# Fitting a helical minibinder to a TonB C-terminal domain-containing protein

The binder covers a surface of strands, flanked by a helix and a loop, on a TonB C-terminal domain-containing protein from a Flavobacteriales bacterium. Serines and an exposed phenylalanine lie on the strands, with several charged side chains nearby.

The target sequence, possibly one domain of the protein: MDLRKMKYALLLLLASISSFSFAQKKELIQDKEAILARAAEVFDASLRPGSEVYEAVIAENLIGRYVLQVSFRDKGDISSVFVVDATDHDIRSQNRFKDLVHQCRMPFKMPKGRQYRSEHTFDLNSISR

The starting design, a 63-residue minibinder: NPSEIAELERYYRQDLRQLEDDLRYLRERAQEDGDGEEVREVERQIEILKRQYREEMRELEQQ

Co-folded model of the target and the binder:
């Protein structure tokens, strides 16, 4: 067994771990308008085929048109989901969809010490099924 | 029906817990900006949530 080959394998592993950790670093967005615009893009994408939210909405036959106010933590996780309006829905769909939205995470960070909030309309009744 | 009432209560408690956690977070950390508007907005949302819950519960109980 060649100890030099084992040393090189360990170095490659360590380099891969470092590169992977570095590549997971989230962008910090400081401008409020930019934050809200990016959040809206993420939510729009969440109702397109291939997203986890979309696939759950289809698989569970969720219905409704919801206006949600979504609050964020600085690392992009969602702290609360508040229902502003719900139409053409049922209670099961509303509750499950709130859970799906609450589990979303923004792929960017925000300034600490503030709470940014996005108001977004999710129309489950008009998505392509 | 009892199942719908139990589900409404469960999600109300979940929603309230989320907003109370937001309120705690803001009270501990909002000192840097100092204006308190975010705290007041969460307090307003809690009051709205409580009102919505009472109304929805009344509607279910009248069935």
């Amino acid at each position: 067994m060649d100890l030099r080959k084992m040393k090189y394998a360990l170095l490659l592993l360590l380099a891969s771990i470092s590169s992977f950790s570095f590549a997971q670093k989230k962008e910090l967005i400081q401008d409020k308008e930019a934050i809200l615009a990016r959040a809206a893009e993420v939510f729009d994408a969440s109702l397109r085929p291939g997203s986890e939210v979309y696939e759950a909405v289809i698989a569970e036959n969720l219905i409704g048109r919801y206006v949600l106010q979504v609050s964020f933590r600085d690392k992009g996780d969602i702290s609360s989901v508040f229902v502003v309006d719900a139409t053409d829905h049922d209670i099961r769909s509303q509750n499950r969809f709130k859970d799906l939205v609450h589990q979303c995470r923004m792929p960017f960070k925000m300034p600490k010490g503030r709470q940014y909030r996005s108001e977004h309309t999710f129309d489950l009744n008009s998505i392509s099924r | 029906n009892p199942s719908e009432i139990a589900e409404l209560e469960r999600y109300y408690r979940q929603d309230l817990r989320q907003l109370e956690d937001d309120l705690r977070y803001l009270r501990e950390r909002a000192q840097e900006d100092g204006d308190g508007e975010e705290v007041r907005e969460v307090e307003r949302q809690i009051e709205i949530l409580k009102r919505q819950y009472r109304e929805e519960m009344r509607e279910l109980e009248q069935q």

All structures and effects on binding described here come from computation, not measurement. Each step mutates the best design so far and is compared with it. Residues numbered up to 63 in this text are the binder's, and higher numbers are the target's.

## The strands and their edges

What happens with threonine in place of Gln18 and isoleucine in place of Gln52? Gln18, on the binder's first helix, rests on the target's Ser80 and hydrogen-bonds to the Val81 backbone. Gln52, on the second helix, grazes Phe82 and Val83.

Predicted affinity falls. The binder shifts, bringing Thr18 onto Phe82 and Ile52 onto Val83 and Val84. Its Gln14 loses a hydrogen bond to Asp99, and its Asp22 parts from Arg73 and Ser79. The added nonpolar packing apparently fails to repay these polar losses.

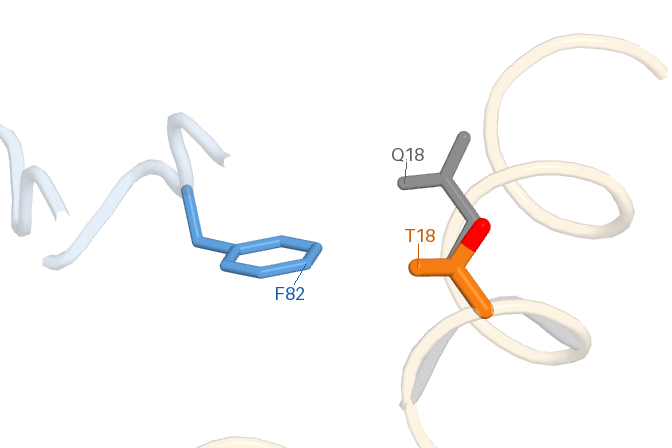
Threonine (orange) in place of Gln18 (gray) near the target's Phe82 (blue), with the old binder laid onto the new pose. Each close-up shows one of several predicted models, with close polar atoms joined by dashes; the discussion ignores those that don't recur across predictions.

How does the design fare with aspartate in place of Glu38 and asparagine in place of Glu41? On the second helix, Glu38 lies against the target's Arg114 and hydrogen-bonds to the Gln115 backbone, while Glu41 just reaches Arg117.

It ranks about the same, and neither mutation is kept. Asp38 retains the backbone bond, packs against Gln115 and forms a salt bridge with Arg114, while Asn41 remains marginal. The shorter acid seems to serve much as the longer one does.

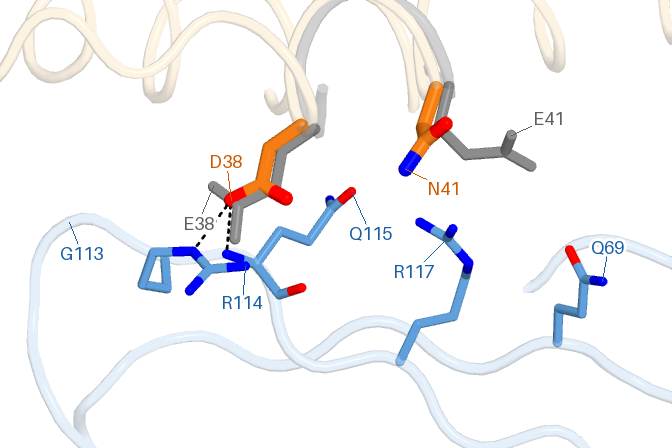
Aspartate in place of Glu38 and asparagine in place of Glu41, with the target's Gln69, Arg114, Gln115 and Arg117.

What if aspartate in place of Glu38 comes with aspartate in place of Gln18? The old residues hold the target's Arg114 and Gln115, and its Ser80 and Val81, respectively.

Predicted affinity hardly changes, so the starting design stays. Asp38 pairs with both Arg114 and Arg117. Asp18 remains on Ser80 but trades the Val81 hydrogen bond for one to His102, and Gln14 lets go of Asp99. Gains and losses may cancel.

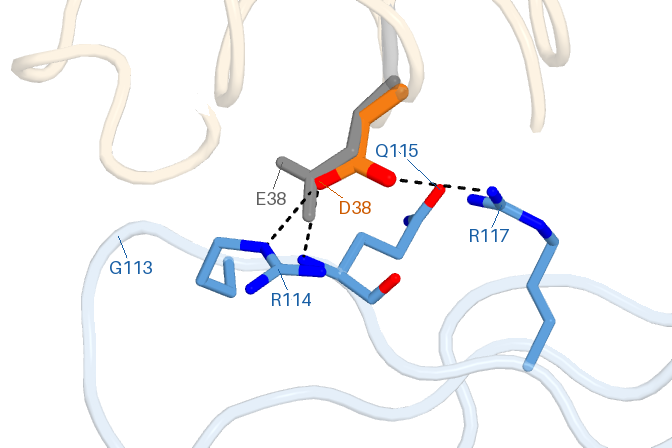
Aspartate in place of Glu38, with the target's Gly113, Arg114, Gln115 and Arg117.

What follows from glutamate in place of Asp21 and tyrosine in place of Leu49? Asp21, on the first helix, only brushes the target's Arg73, as Leu49, on the second, brushes Phe82.

Predicted binding is far weaker. The binder cannot be placed reliably, so contacts offer no explanation. One possibility is that the bulkier tyrosine disturbs packing beside Phe82.

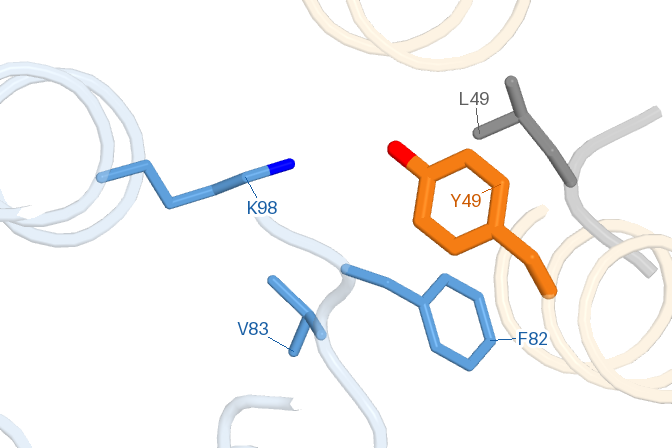
Tyrosine in place of Leu49, with the target's Phe82, Val83 and Lys98.

What is the effect of aspartate in place of Tyr25 and methionine in place of Gln52? Tyr25, on the first helix, leans on the target's Arg73, and Gln52 skims Phe82 and Val83.

The design ranks much lower. Asp25 finds no lasting partner, while Met52 lies along Val83, Val84 and Asp85. The binder shifts, breaking the links from Gln14 to Asp99, Gln18 to Val81 and Asp22 to Arg73. Both variants with a nonpolar residue at position 52 move, hinting that it draws the binder out of register.

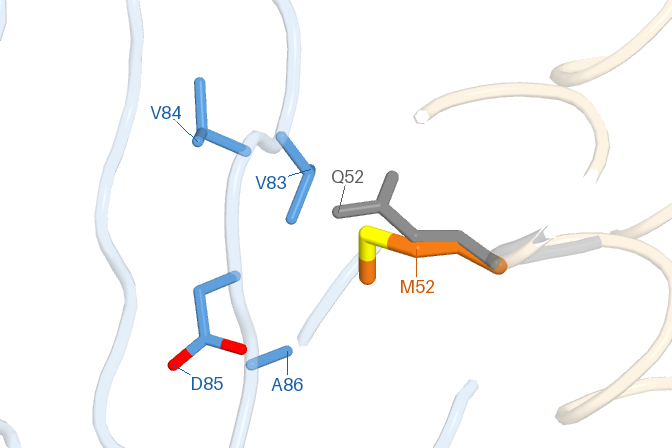
Methionine in place of Gln52 near the target's Val83, Val84 and Asp85, with the old binder laid onto the new pose.

## Polar contacts across the covered face

Where does the design rank with tryptophan in place of Asp15 and tyrosine in place of Gln45? Asp15, on the first helix, forms a salt bridge with the target's Lys98. Gln45, on the second, hydrogen-bonds to Gln69 and rests on Phe82.

It ranks far lower, and its modelled position is uncertain. Losing the charge pair could be responsible, as could forcing large rings into sites that held smaller polar groups.

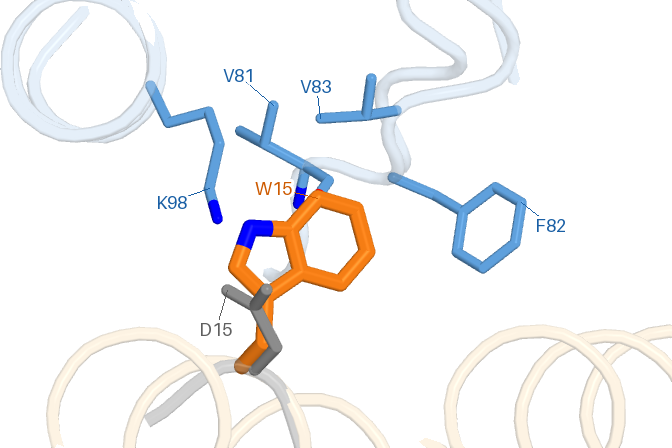
Tryptophan in place of Asp15 near the target's Phe82 and Lys98, with the variant laid onto the earlier design's pose.

What about tyrosine in place of Asp22 and lysine in place of Leu49? Asp22, on the first helix, forms a salt bridge with the target's Arg73 and hydrogen-bonds to Ser79, Ser80 and Gln115. Leu49 sits at the fringe of Phe82.

Predicted affinity decreases sharply, and no dependable arrangement emerges. A compact carboxylate can accept hydrogen bonds from several directions, a role tyrosine probably cannot fill. Lys49 may add its own cost.

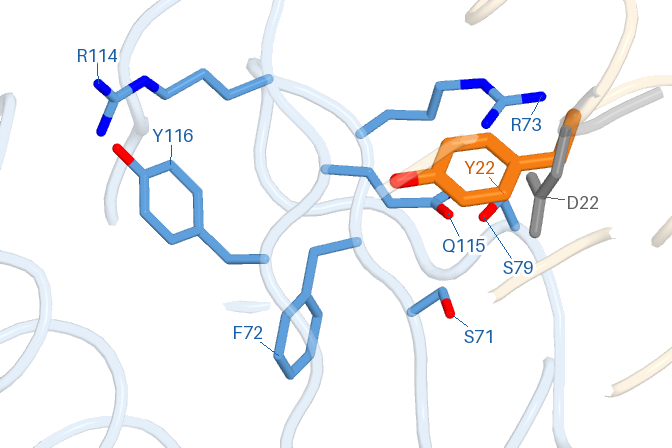
Tyrosine in place of Asp22 near the target's Arg73, Ser79 and Gln115, with the variant laid onto the earlier design's pose.

How does the binder respond to phenylalanine in place of Asp22 and asparagine in place of Tyr25? Both old residues contact the target's Arg73, and Asp22 also holds the serines and Gln115.

Its predicted binding is much weaker, with no trustworthy placement. Phenylalanine offers the serine hydroxyls no polar partner, and asparagine removes the ring beside Arg73. Either could contribute.

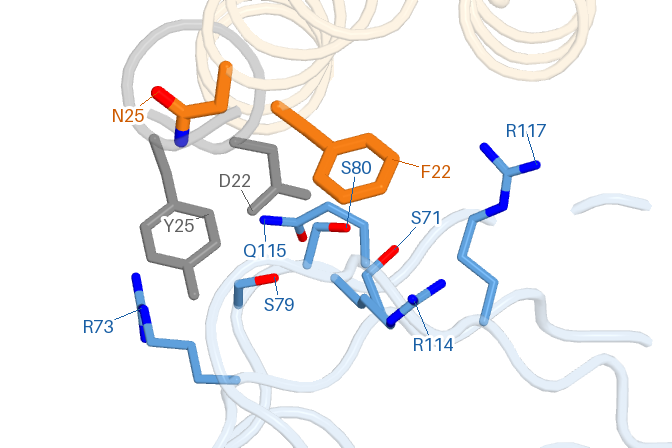
Phenylalanine in place of Asp22 and asparagine in place of Tyr25, with the target's Arg73, Ser79, Ser80 and Gln115.

What happens at these same neighbours of Arg73 with glutamate in place of Asp22 and phenylalanine in place of Tyr25?

Predicted affinity falls steeply, although charge and ring are both preserved. The complex is too uncertain to show why. Glutamate's extra methylene might carry the carboxylate past its partners, but the loss of tyrosine's hydroxyl is not tested separately.

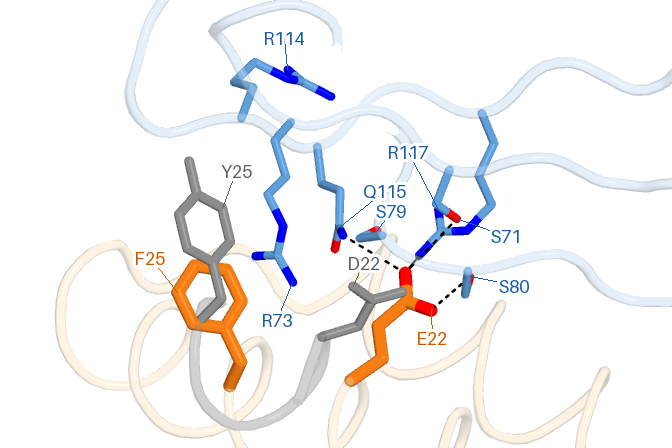
Glutamate in place of Asp22 and phenylalanine in place of Tyr25, with the target's Arg73, Ser79, Ser80 and Gln115.

What if the acid at the serines and the ring on Arg73 swap, with tyrosine in place of Asp22 and aspartate in place of Tyr25?

This variant ranks far lower and lacks a reliable binding position. An acid one helical turn away apparently cannot stand in for Asp22. The starting design remains the best design so far.

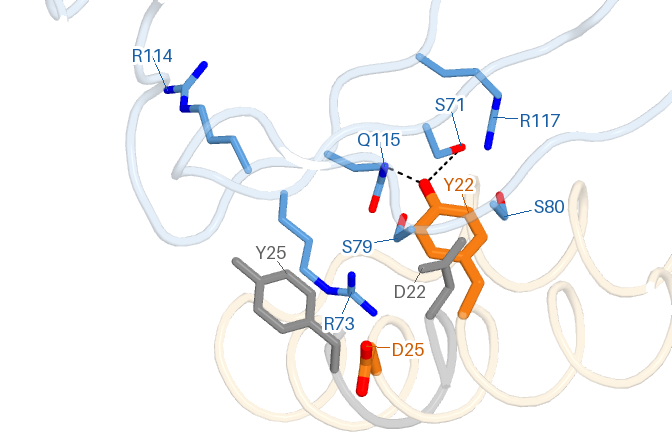
Tyrosine in place of Asp22 and aspartate in place of Tyr25, with the target's Arg73, Ser79, Ser80 and Gln115.

## The loop and adjoining strands

What comes of aspartate in place of Glu38 and asparagine in place of Gln45? Glu38 touches the target's Arg114 and Gln115, and Gln45 touches Gln69 and Phe82.

Predicted affinity rises, and both mutations are carried forward. Asp38 forms salt bridges with Arg114 and Arg117, while Asn45 keeps the Gln69 hydrogen bond and the Phe82 packing. Shorter side chains may give up less freedom on binding. Since Asp38 brings no gain in its earlier pairings, Asn45 or the combination may matter, though no variant isolates either mutation.

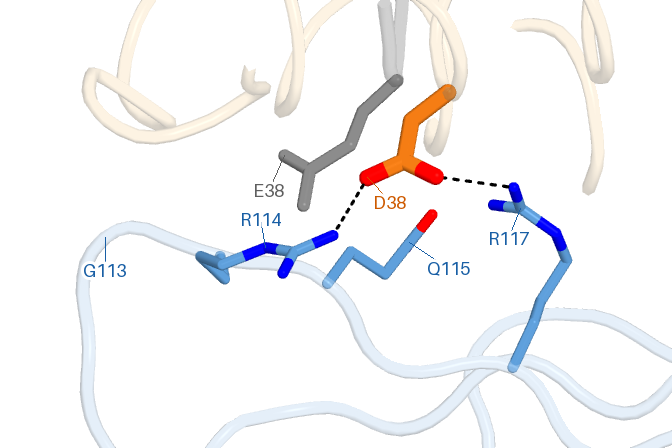
Aspartate in place of Glu38, beside the target's Gly113, Arg114, Gln115 and Arg117.

How does this new design fare with aspartate in place of Gln18 and phenylalanine in place of Tyr25? Gln18 still holds the target's Ser80 and Val81, but Tyr25 now only grazes Gly113 and Arg114.

Predicted binding is stronger, making this the best design so far. Phe25 settles against Gly113, Arg114 and Gln115, and Asp18 rests on Ser80 and hydrogen-bonds to His102. Gln14 loses its Asp99 bond, and Glu41 its packing against Arg117. The less polar ring may fit the loop more snugly. Each mutation has appeared before without a gain, so the accompanying residues probably matter.

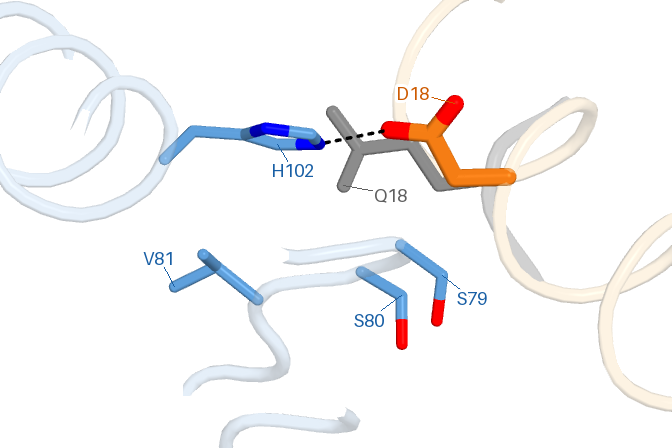
Aspartate in place of Gln18, with the target's Ser79, Ser80, Val81 and His102.

## Around Ser80, Phe82 and Gln69

What results from glutamate in place of Asp22 and arginine in place of Glu56? Asp22 now hydrogen-bonds to the target's Ser79, Ser80 and Gln115, while Glu56, on the second helix, has no consistent partner.

Predicted affinity decreases. Glu22 reaches Ser71 and forms a salt bridge with Arg117, keeping the Ser80 hydrogen bond but losing those to Ser79 and Gln115. Arg56 merely brushes Ile91. The longer acid seems to build a less suitable network, although the charge reversal at position 56 could also count.

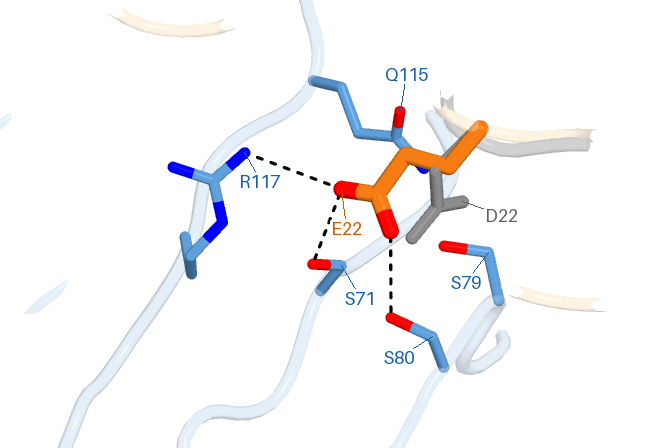
Glutamate in place of Asp22, with the target's Ser71, Ser79, Ser80, Gln115 and Arg117.

Where does the design stand with alanine in place of Arg29 and arginine in place of Ile48? Arg29, on the first helix, scarcely meets the target's Gly113, and Ile48, on the second, lies against Phe82.

Its rank is essentially unchanged, and the mutations are set aside. Ala29 stays peripheral, Arg48 still covers Phe82, and Gln52 gains contacts with Phe82 and the Val83 backbone. Arginine's hydrocarbon stem plausibly substitutes for isoleucine.

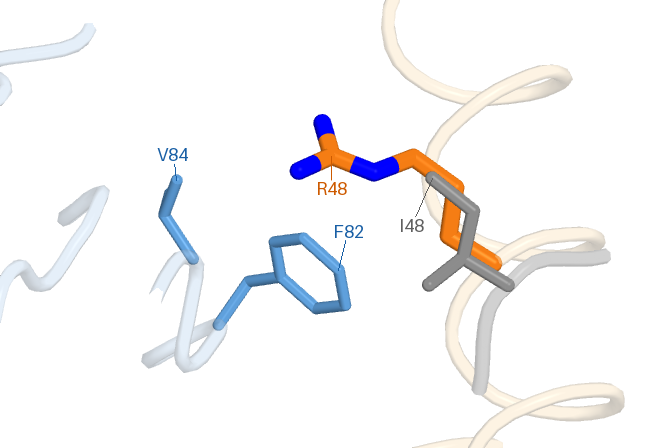
Arginine in place of Ile48, with the target's Phe82 and Val84.

What happens with alanine in place of Leu19 and glutamine in place of Glu41? Leu19, on the first helix, lightly touches the target's Ser80 and Phe82. Glu41 now hydrogen-bonds to Gln69 and forms a salt bridge with Arg117.

Predicted affinity holds roughly level, and neither mutation is adopted. Ala19 loses steady contact and Gln41 only skims its partners, while Leu49 comes onto Phe82. That packing may compensate, or the salt bridge may be worth little against competing water.

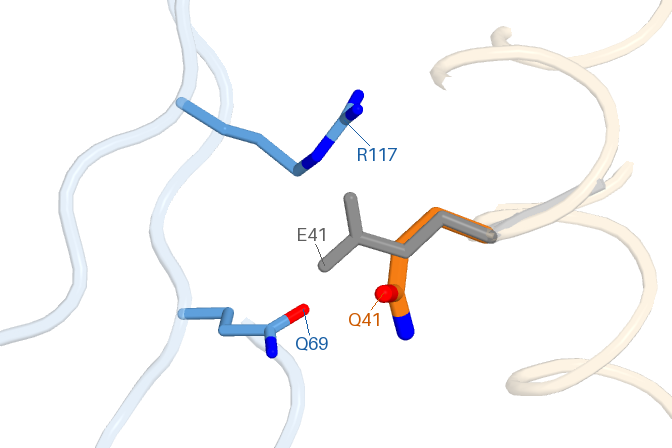
Glutamine in place of Glu41, with the target's Gln69 and Arg117.

What is the effect of glutamate in place of Asp22 and histidine in place of Asn45? Asp22 holds the target's Ser79, Ser80 and Gln115, and Asn45 spans Gln69 and Phe82.

Predicted binding is far weaker. Glu22 again reaches Ser71 and Arg117 and gives up Ser79, while His45 retains both partners. Asp18 no longer rests on Ser80, nor Phe25 on Arg114. The larger side chains may hold neighbouring parts of the interface apart.

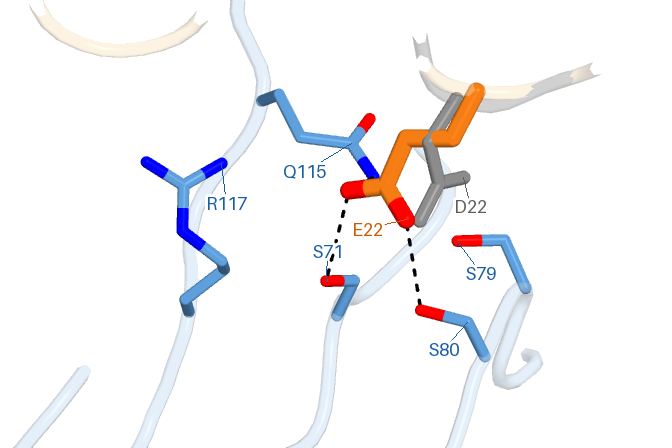
Glutamate in place of Asp22, among the target's Ser71, Ser79, Ser80, Gln115 and Arg117.

## The whole interface

The best design overall has aspartate in place of Gln18, phenylalanine in place of Tyr25, aspartate in place of Glu38 and asparagine in place of Gln45. It ranks far higher than the start, and its interface is predicted with confidence.

Its sequence: NPSEIAELERYYRQDLRDLEDDLRFLRERAQEDGDGEDVREVERNIEILKRQYREEMRELEQQ

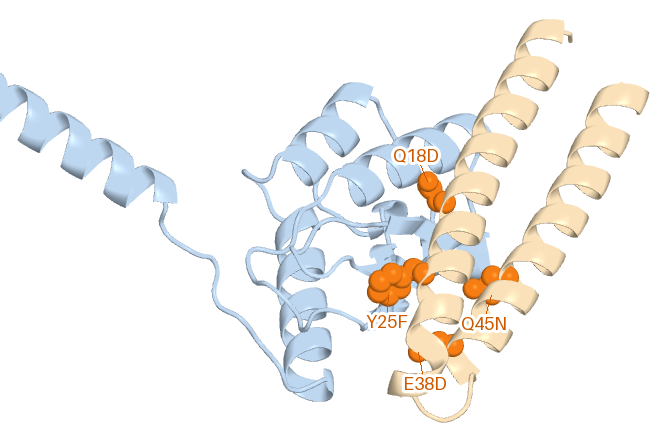
The final complex, with the target in pale blue, the binder in pale orange and side chains that differ from the start as orange spheres.

The predictions favor short polar side chains on the binder, supported by packing on either side. On the first helix, that means aspartate at 22 for the target's Ser79, Ser80 and Gln115, aspartate at 18 for His102, and phenylalanine at 25 against the loop. Tyr11 meets Asn95 and Asp99, and acids at 15 and 33 pair with Lys98 and Arg114, though positions 11 and 33 are untested.

On the second helix, they favor aspartate at 38 near Arg117 together with a small amide at 45 for Gln69 and Phe82. Glu41, facing Gln69 and Arg117, and Ile48, on Phe82, appear more tolerant of change.

Because mutations come in pairs, the warnings are inferences. The clearest is to avoid replacing Asp22, since every variant that does so ranks lower, even with glutamate. The predictions also disfavor the variants with rings at 15, 45 or 49, and those with nonpolar residues at 52, whose extra packing comes with a shifted binder and lost polar contacts.